Researcher: The target is a DUF1330 domain-containing protein from Rhodobacterales.

Target sequence: MSALMTSTIRVKDREKLQDYLRQVKALGAQYGAEMLFSGPAQGPIAGVQDHDLVVIVRFPTTEDIDALFGSEAYAPLLDLREAAADMVILKYQDAA

Starting nanobody, numbered sequentially: EVQLVESGGGLVQAGGSLRLSCVASGIDDDSFIMAWYRQPPGNERDWVATILFEHTSDADSVKGRFTVSRDNAKNTLYLQMNSLEPEDTATYYCWDIFAEIWGQGTLVTVSS

Here is the predicted structure of the unmutated complex.
């Protein structure tokens, strides 16, 4: 497994975030997603980070991450995501 | 609205076990993120464990000894604490990340 996706989350609407997370979990499973960590940030050692929650997910490849977020099934979740939370979602290649 | 009530604390000897419960109202599915924190006497609250869906994450200090679970039919979050050490003495709180509320806490005292 060679790709990571990280998401830092500041909650705006609790019920919408629950709805979003449920739907994206179901969808992500089709692309090989495996959750590695979920929990509060323990604060920064350096820099600025004020989001409440960190989620770290492993995918087989970065192309699987791109396929998930570019899928027809994901497209209707965009408005829900923005209403639910402020998120920073990044992808990383785990192996060269 | 979400309300959280912890229970199950008490006095236990080192090496013993306790199971804490957190009854939550206003939560009705397993997509909810819930956490356990603890506040040792005279210290700040420390994260213990988080559950999101069926996935759990634990602090290193409790890994292998504590297990988080939930029973959605009862709206109850559990913390099974095994191999307790005096350093585990604290008031334990459950916490709903989204509602930003804490319960009243339940005291666990581990005697040496």
């Amino acid at each position: 497994m060679s790709a990571l996706m990280t998401s830092t989350i500041r909650v705006k609407d609790r019920e919408k975030l629950q709805d979003y997370l449920r739907q994206v979990k179901a969808l992500g499973a089709q692309y090989g997603a495996e959750m590695l960590f979920s929990g509060p940030a323990q604060g920064p050692i350096a820099g600025v980070q004020d989001h409440d929650l960190v989620v770290i997910v492993r995918f087989p490849t970065t192309e699987d991450i791109d396929a998930l977020f570019g899928s027809e099934a994901y497209a209707p979740l965009l408005d829900l995501r923005e209403a639910a939370a402020d998120m920073v979602i990044l992808k990383y290649q785990d192996a060269a | 609205e979400v309300q959280l009530v912890e229970s199950g604390g008490g006095l236990v000897q080192a090496g013993g076990s306790l199971r804490l419960s957190c009854v939550a109202s206003g939560i009705d599915d397993d997509s909810f993120i819930m956490a356990w924190y603890r506040q040792p006497p005279g210290n700040e609250r420390d994260w213990v464990a988080t559950i999101l869906f069926e996935h759990t994450s634990d602090a290193d200090s409790v890994k292998g000894r504590f297990t988080v679970s939930r029973d959605n039919a009862k709206n109850t979050l559990y913390l099974q604490m095994n191999s307790l050490e005096p350093e585990d003495t604290a008031t334990y709180y459950c916490w709903d990340i989204f509602a930003e509320i804490w319960g009243q806490g339940t005291l666990v005292t581990v005697s040496s």

Modeller: All structures and binding outcomes here are computed rather than measured.

Researcher: Which way does affinity move when the first step changes binder leucine 52 to lysine and phenylalanine 98 to tryptophan?

Modeller: Sharply downward in the prediction, so the starting design remains the incumbent. Leu52 in CDR2 originally rests against target Met35 and Ser38, and Phe98 in CDR3 against target Val11, Arg14 and Leu17. The variant has no reliable pose, so its contacts cannot explain the loss.

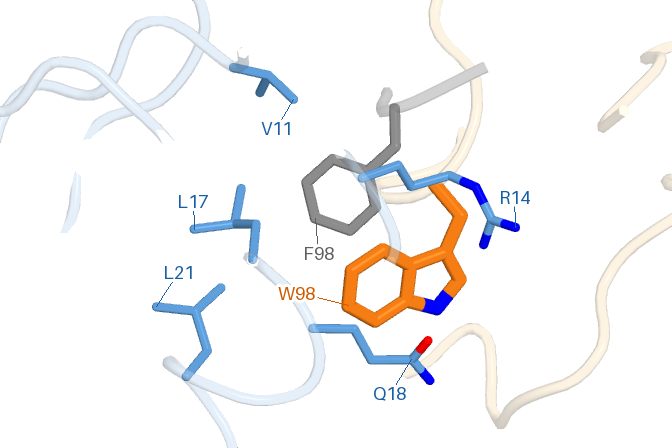
Phenylalanine 98 to tryptophan, old side chain gray and new orange, with target Val11, Arg14 and Leu17 in blue. Only one of the repeated predictions is pictured each time, with dashes for its possible hydrogen bonds; the description keeps to bonds found in a majority of the models.

Researcher: Are phenylalanine 53 to glutamine and isoleucine 97 to tryptophan tolerated together?

Modeller: No, predicted affinity falls. In the incumbent, binder Phe53 lies against the target's helical Leu21, Arg22 and Lys25, while Ile97 meets target Asp52 and Leu53. Glutamine may cover that helix poorly, but the variant cannot be placed with confidence.

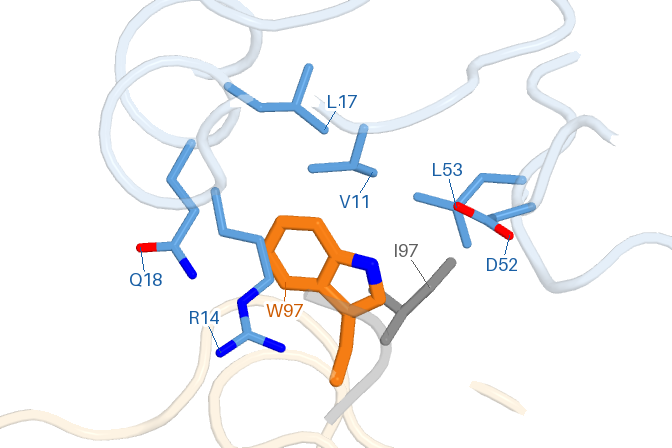
Isoleucine 97 to tryptophan, with target Arg14, Asp52 and Leu53.

Researcher: Would you expect phenylalanine 32 to valine to help engagement?

Modeller: Yes, it is predicted to help, and this becomes the incumbent. Phe32 in CDR1 touches only target Gln18. Valine keeps that contact, hydrogen-bonds to it through the backbone, and reaches target Leu21 and Arg22. Binder Asp30 gains a backbone hydrogen bond to target Arg22, and Ser31 bonds to target Arg14, though Ile97 eases off target Asp52. The smaller side chain probably lets the loop settle against the helix.

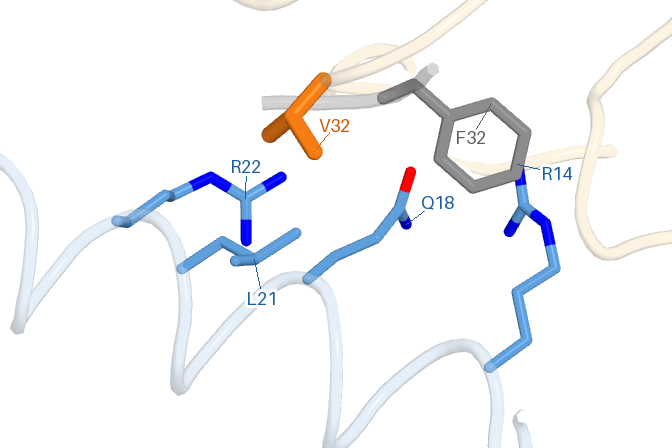
Phenylalanine 32 to valine, with target Gln18, Leu21 and Arg22.

Researcher: Does leucine 52 to valine with aspartate 96 to leucine lose or gain affinity against the new incumbent?

Modeller: It loses predicted affinity. The shorter Val52 keeps target Ser38 but misses Met35, and Leu96 in CDR3 replaces a salt bridge to target Arg14 with simple packing. Despite fresh contacts elsewhere, binder Asp30 and Ser31 lose their hydrogen bonds. Either change could be responsible.

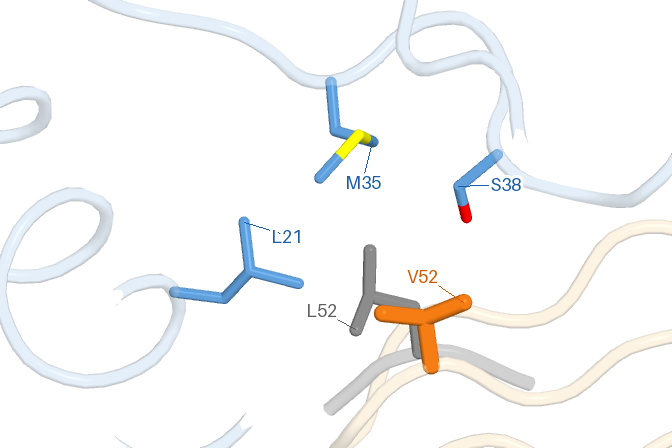
Leucine 52 to valine, with target Leu21, Met35 and Ser38.

Researcher: Is threonine 50 to leucine affinity-enhancing, reducing or neutral?

Modeller: Affinity-reducing, as modelled. Thr50 in CDR2 sits against the target strand at Ser38 and Gly39, and leucine retains only Ser38. Binder Ile33 and Trp47 also part from target Leu53 and Phe37 respectively, and binder His55 loses its bond to the backbone of target Met35. Leucine seems to disturb its neighbours without covering more strand.

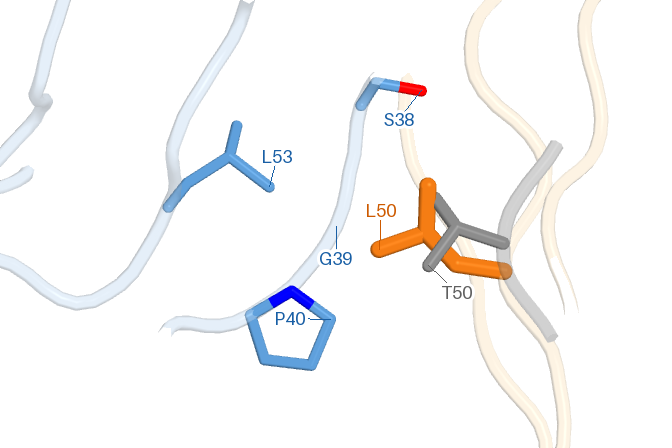
Threonine 50 to leucine, with target Ser38, Gly39 and Pro40.

Researcher: Next come serine 57 to isoleucine and phenylalanine 98 to isoleucine. Does this bind more poorly than the incumbent, as my colleague thinks?

Modeller: Yes, far more poorly by prediction, and no dependable pose emerges. Binder Ser57 touches target Phe37 and hydrogen-bonds to the backbone of target Ser38, while Phe98 spans target Val11, Arg14, Leu17 and Leu53. The hydroxyl and the ring disappear together, so their effects cannot be separated.

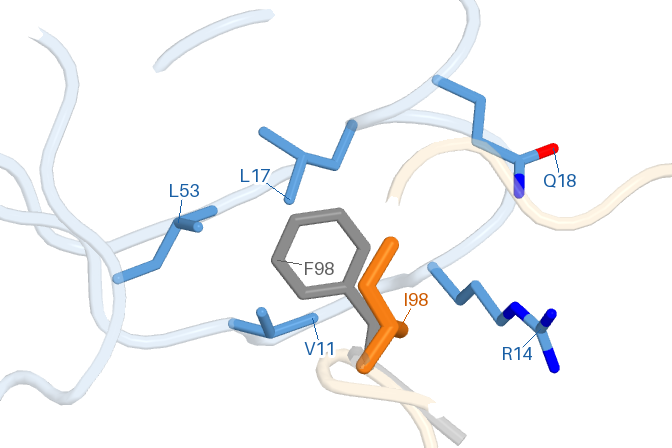
Phenylalanine 98 to isoleucine, with target Val11, Arg14, Leu17 and Leu53.

Researcher: Where does affinity move with glutamate 100 to aspartate?

Modeller: Predicted affinity stays about level, and the incumbent keeps glutamate. Neither acid at this CDR3 position makes lasting contact with the target, which probably explains the indifference. Binder Tyr37 picks up target Pro40 without evident benefit.

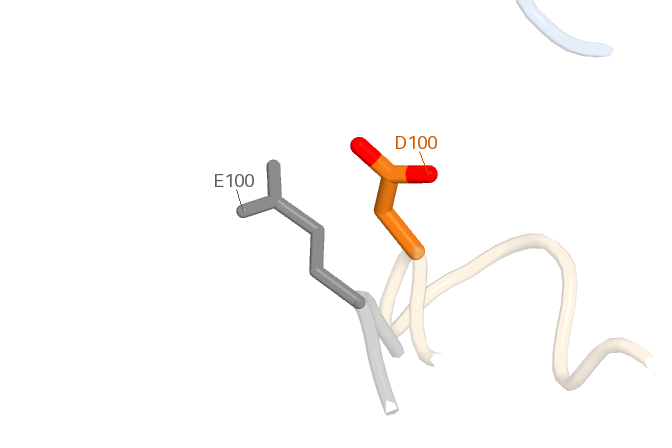
Glutamate 100 to aspartate, with no target residue near enough to draw.

Researcher: Can the binder take isoleucine 33 to glycine and phenylalanine 98 to leucine without losing affinity?

Modeller: No, computed affinity drops. Glycine gives up the contact Ile33 makes with target Leu53. Leu98 keeps target Arg14 and Leu17 but trades Val11 and Leu53 for Gln18 and Leu21. Both changes thus withdraw hydrophobic cover from target Leu53, a plausible cost.

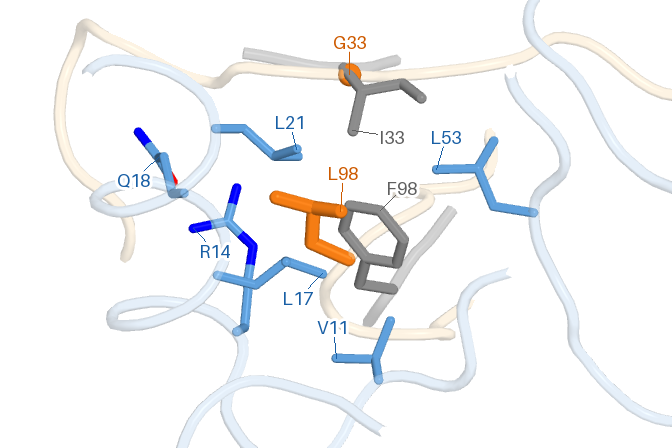
Isoleucine 33 to glycine and phenylalanine 98 to leucine, with target Arg14, Leu17, Leu21 and Leu53.

Researcher: Should leucine 52 to glutamate with isoleucine 97 to asparagine help the binder engage?

Modeller: No, it is expected to hinder engagement severely. Binder Leu52 lies against target Met35 and Ser38, whereas Ile97 only grazes target Asp52 and Leu53. Burying a charge beside methionine could be costly, but there is no trustworthy pose to support that inference.

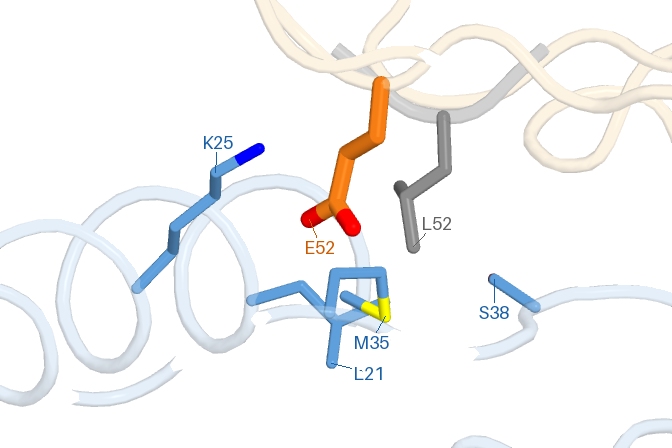
Leucine 52 to glutamate, with target Lys25, Met35 and Ser38.

Researcher: Is affinity gained or lost with phenylalanine 53 to leucine and serine 57 to methionine?

Modeller: A large loss is predicted. The step removes both the ring lying on target Leu21, Arg22 and Lys25 and the small polar side chain beside target Phe37 and Ser38. That may loosen CDR2 from helix and strand alike, though the variant's placement is uncertain.

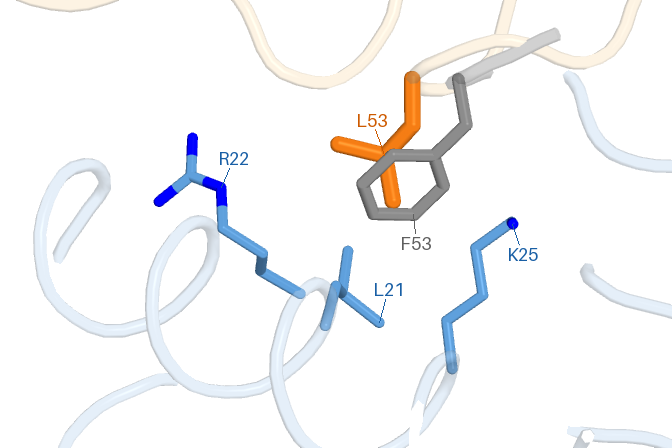
Phenylalanine 53 to leucine, with target Leu21, Arg22 and Lys25.

Researcher: How would you categorise serine 31 to glycine with aspartate 96 to serine?

Modeller: As affinity-reducing, in the prediction. Target Arg14 loses both its hydrogen bond from binder Ser31 and its salt bridge from binder Asp96. Gly31 merely brushes the helix, and Ser96 makes no persistent contact. Binder Asp30 exchanges its backbone bond to target Arg22 for a salt bridge, which apparently does not compensate.

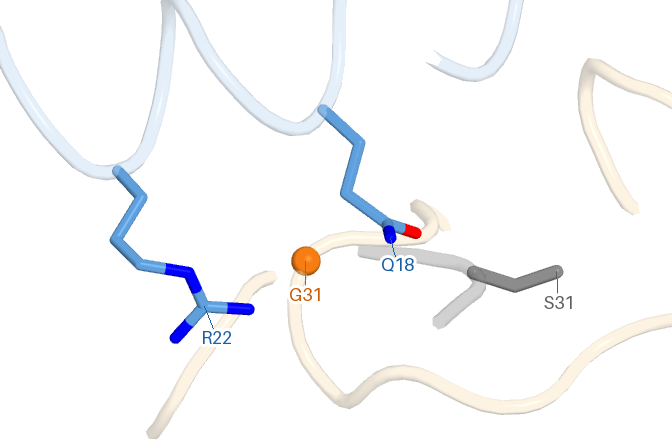
Serine 31 to glycine, the old binder laid onto the new pose, with target Gln18 and Arg22.

Researcher: With threonine 50 to asparagine, is my colleague right to expect weaker binding?

Modeller: Yes, modelled binding is weaker. Asparagine hydrogen-bonds to the backbone of target Ser38 but gives up threonine's packing there and on Gly39. Binder His55 gains a bond to the backbone of target Leu36, while binder Asp30, Ser31 and Val32 lose theirs to the helix. Covering this strand may matter more than adding a polar bond.

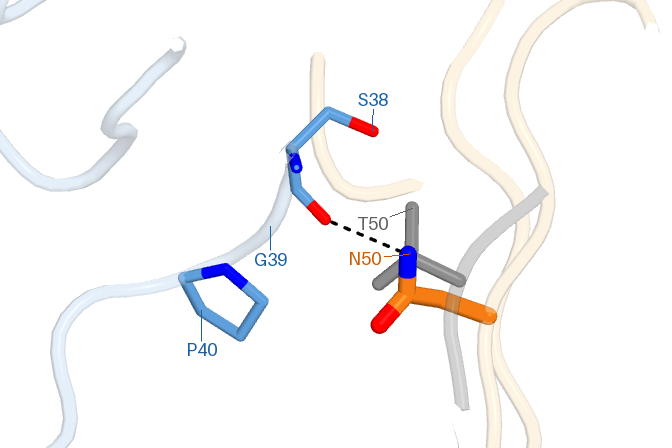
Threonine 50 to asparagine, with target Ser38, Gly39 and Pro40.

Researcher: Which direction does affinity take with serine 57 to threonine and aspartate 96 to glutamine?

Modeller: Downward, as computed. Threonine retains a hydroxyl and serine's contacts with target Phe37 and Ser38. Neutral Gln96 loses the salt bridge and hardly reaches target Arg14, and CDR1 sheds hydrogen bonds to the helix. That suggests the missing charge matters, although this step does not isolate it.

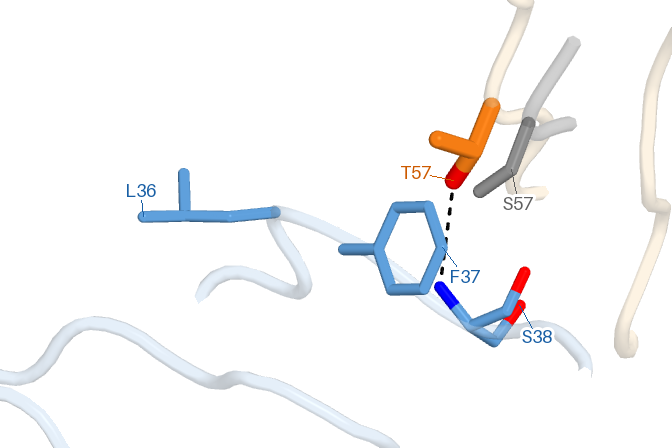
Serine 57 to threonine, with target Leu36, Phe37 and Ser38.

Researcher: Is glutamate 54 to methionine tolerated?

Modeller: No, predicted affinity falls steeply. Glu54 in CDR2 forms a salt bridge with target Lys25, which uncharged methionine cannot reproduce. The variant finds no convincing pose, but as this is the only change, the charge pair is probably an important anchor.

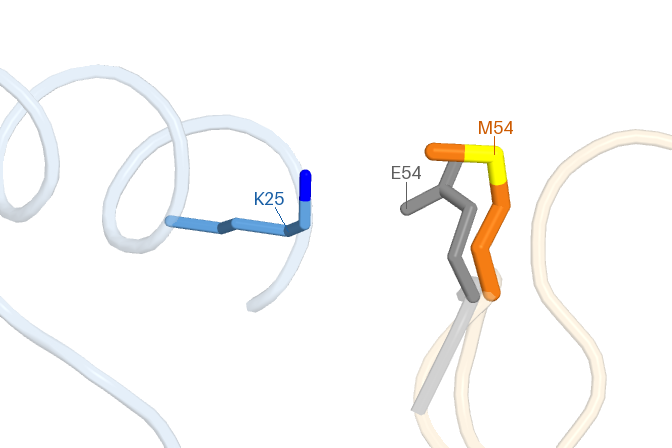
Glutamate 54 to methionine, with target Lys25.

Researcher: Would you expect threonine 50 to phenylalanine with phenylalanine 98 to valine to help?

Modeller: Yes, predicted binding improves, and both changes enter the incumbent. Phe50 keeps target Ser38 and Gly39 and extends to Pro40 and Leu53. Val98 leaves the old ring's patch around target Val11 and Leu17 for Gln18, and binder Ile33 shifts from target Leu53 to Leu21. Binder Trp47 and His55 lose the same contacts as with Leu50, but the broad ring may repay that by covering more strand. Neither change can take the credit alone.

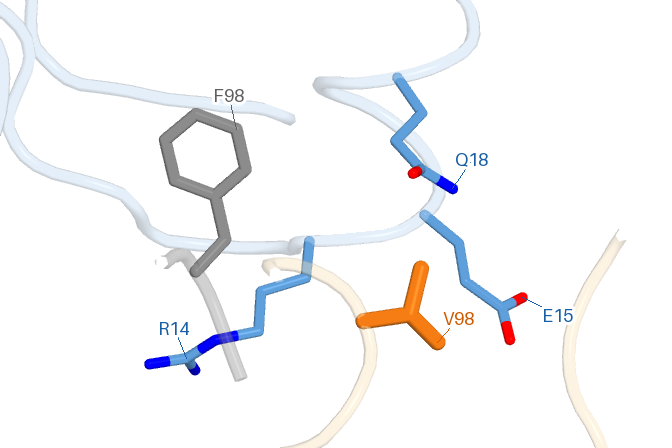
Phenylalanine 98 to valine, the old binder laid onto the new pose, with target Arg14, Glu15 and Gln18.

Researcher: Against that incumbent, does valine 32 to asparagine with leucine 52 to isoleucine gain or lose?

Modeller: It loses a great deal of predicted affinity. Asn32 keeps the backbone bond to target Gln18 but none of valine's packing along the helix. Ile52 holds target Met35 and releases Ser38. Some hydrogen bonds appear elsewhere, yet they seem a poor substitute for close nonpolar fit.

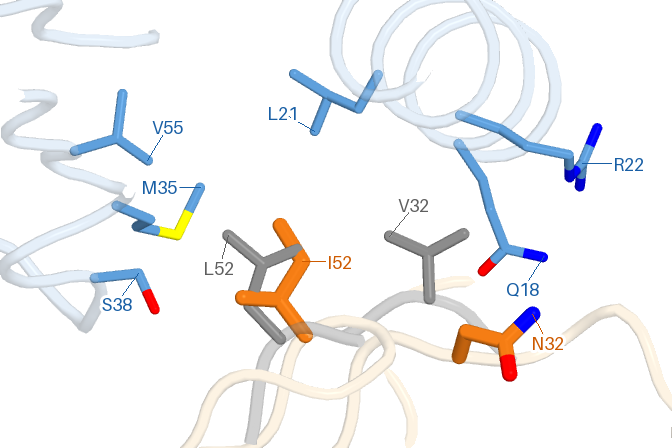
Valine 32 to asparagine and leucine 52 to isoleucine, with target Gln18, Leu21, Met35 and Ser38.

Researcher: Does phenylalanine 53 to isoleucine count as enhancing, reducing or neutral?

Modeller: Strongly affinity-reducing, by prediction. Isoleucine still touches target Leu21 and Arg22 but misses Lys25. Binder Val32 also loses target Leu21 and Arg22, and binder Ile33 loses target Leu21. Hydrophobicity alone appears insufficient: the ring's reach and flat shape may help seat CDR1 too.

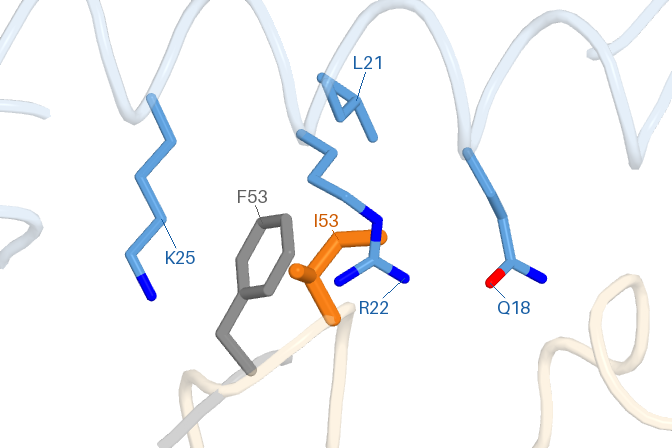
Phenylalanine 53 to isoleucine, with target Leu21, Arg22 and Lys25.

Researcher: Take aspartate 28 to lysine with aspartate 29 to glutamate. Is binding poorer, as my colleague thinks?

Modeller: No, it is predicted to be stronger, and both changes are kept. Neither CDR1 aspartate has a stable target contact, nor does Lys28. The longer Glu29 lies against target Arg22 and forms a salt bridge. Extra reach is a plausible explanation, though an indirect contribution from Lys28 remains possible.

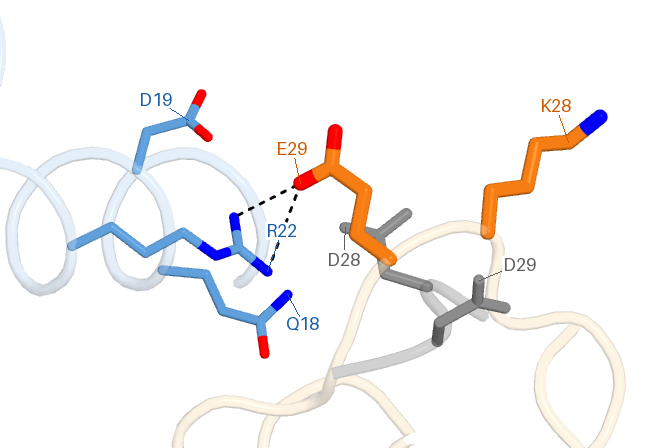
Aspartate 28 to lysine and aspartate 29 to glutamate, with target Gln18, Asp19 and Arg22.

Researcher: Which design is best overall?

Modeller: That incumbent, carrying Lys28, Glu29, Val32, Phe50 and Val98. It is predicted to bind far better than the start, with a confidently modelled interface.

Final sequence: EVQLVESGGGLVQAGGSLRLSCVASGIKEDSVIMAWYRQPPGNERDWVAFILFEHTSDADSVKGRFTVSRDNAKNTLYLQMNSLEPEDTATYYCWDIVAEIWGQGTLVTVSS

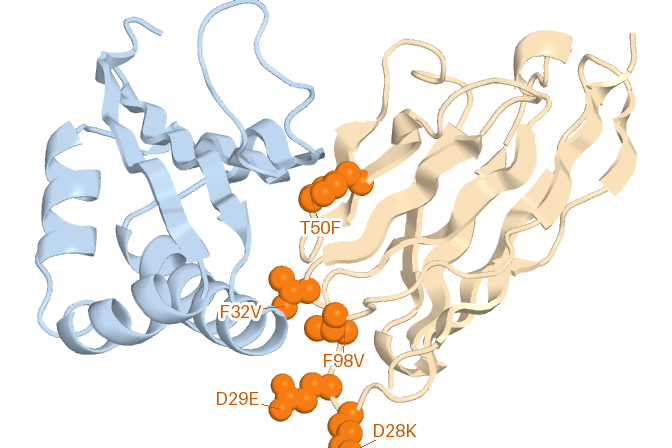
The final complex, target pale blue and binder pale orange, with side chains that differ from the start as orange spheres.

Researcher: What does this target want from a binder?

Modeller: Along the target helix, the predictions favor nonpolar packing flanked by acids. Compact binder Val32 and aromatic Phe53 cover target Leu21 and Arg22, with binder Ile33 alongside, while binder Glu54 and Glu29 pair with target Lys25 and Arg22 respectively. Along the strands, from target Met35 to Pro40, they favor a ring at binder position 50, at least with valine at 98, plus leucine at 52 and a small hydroxyl side chain at 57. Binder Trp47 and His55 also sit there, but are never varied.

In the final model, target Arg14 bonds to the backbone of binder Ile97 and Ala99. Its earlier salt bridge to binder Asp96 no longer appears, though every pair replacing that aspartate fares worse.

Single changes argue against leucine or asparagine at binder position 50, isoleucine at 53 and methionine at 54. Less certainly, because the changes come in pairs, the predictions also disfavor charge at 52, a polar residue at 32, glycine at 33 and bulky hydrophobic side chains at 57.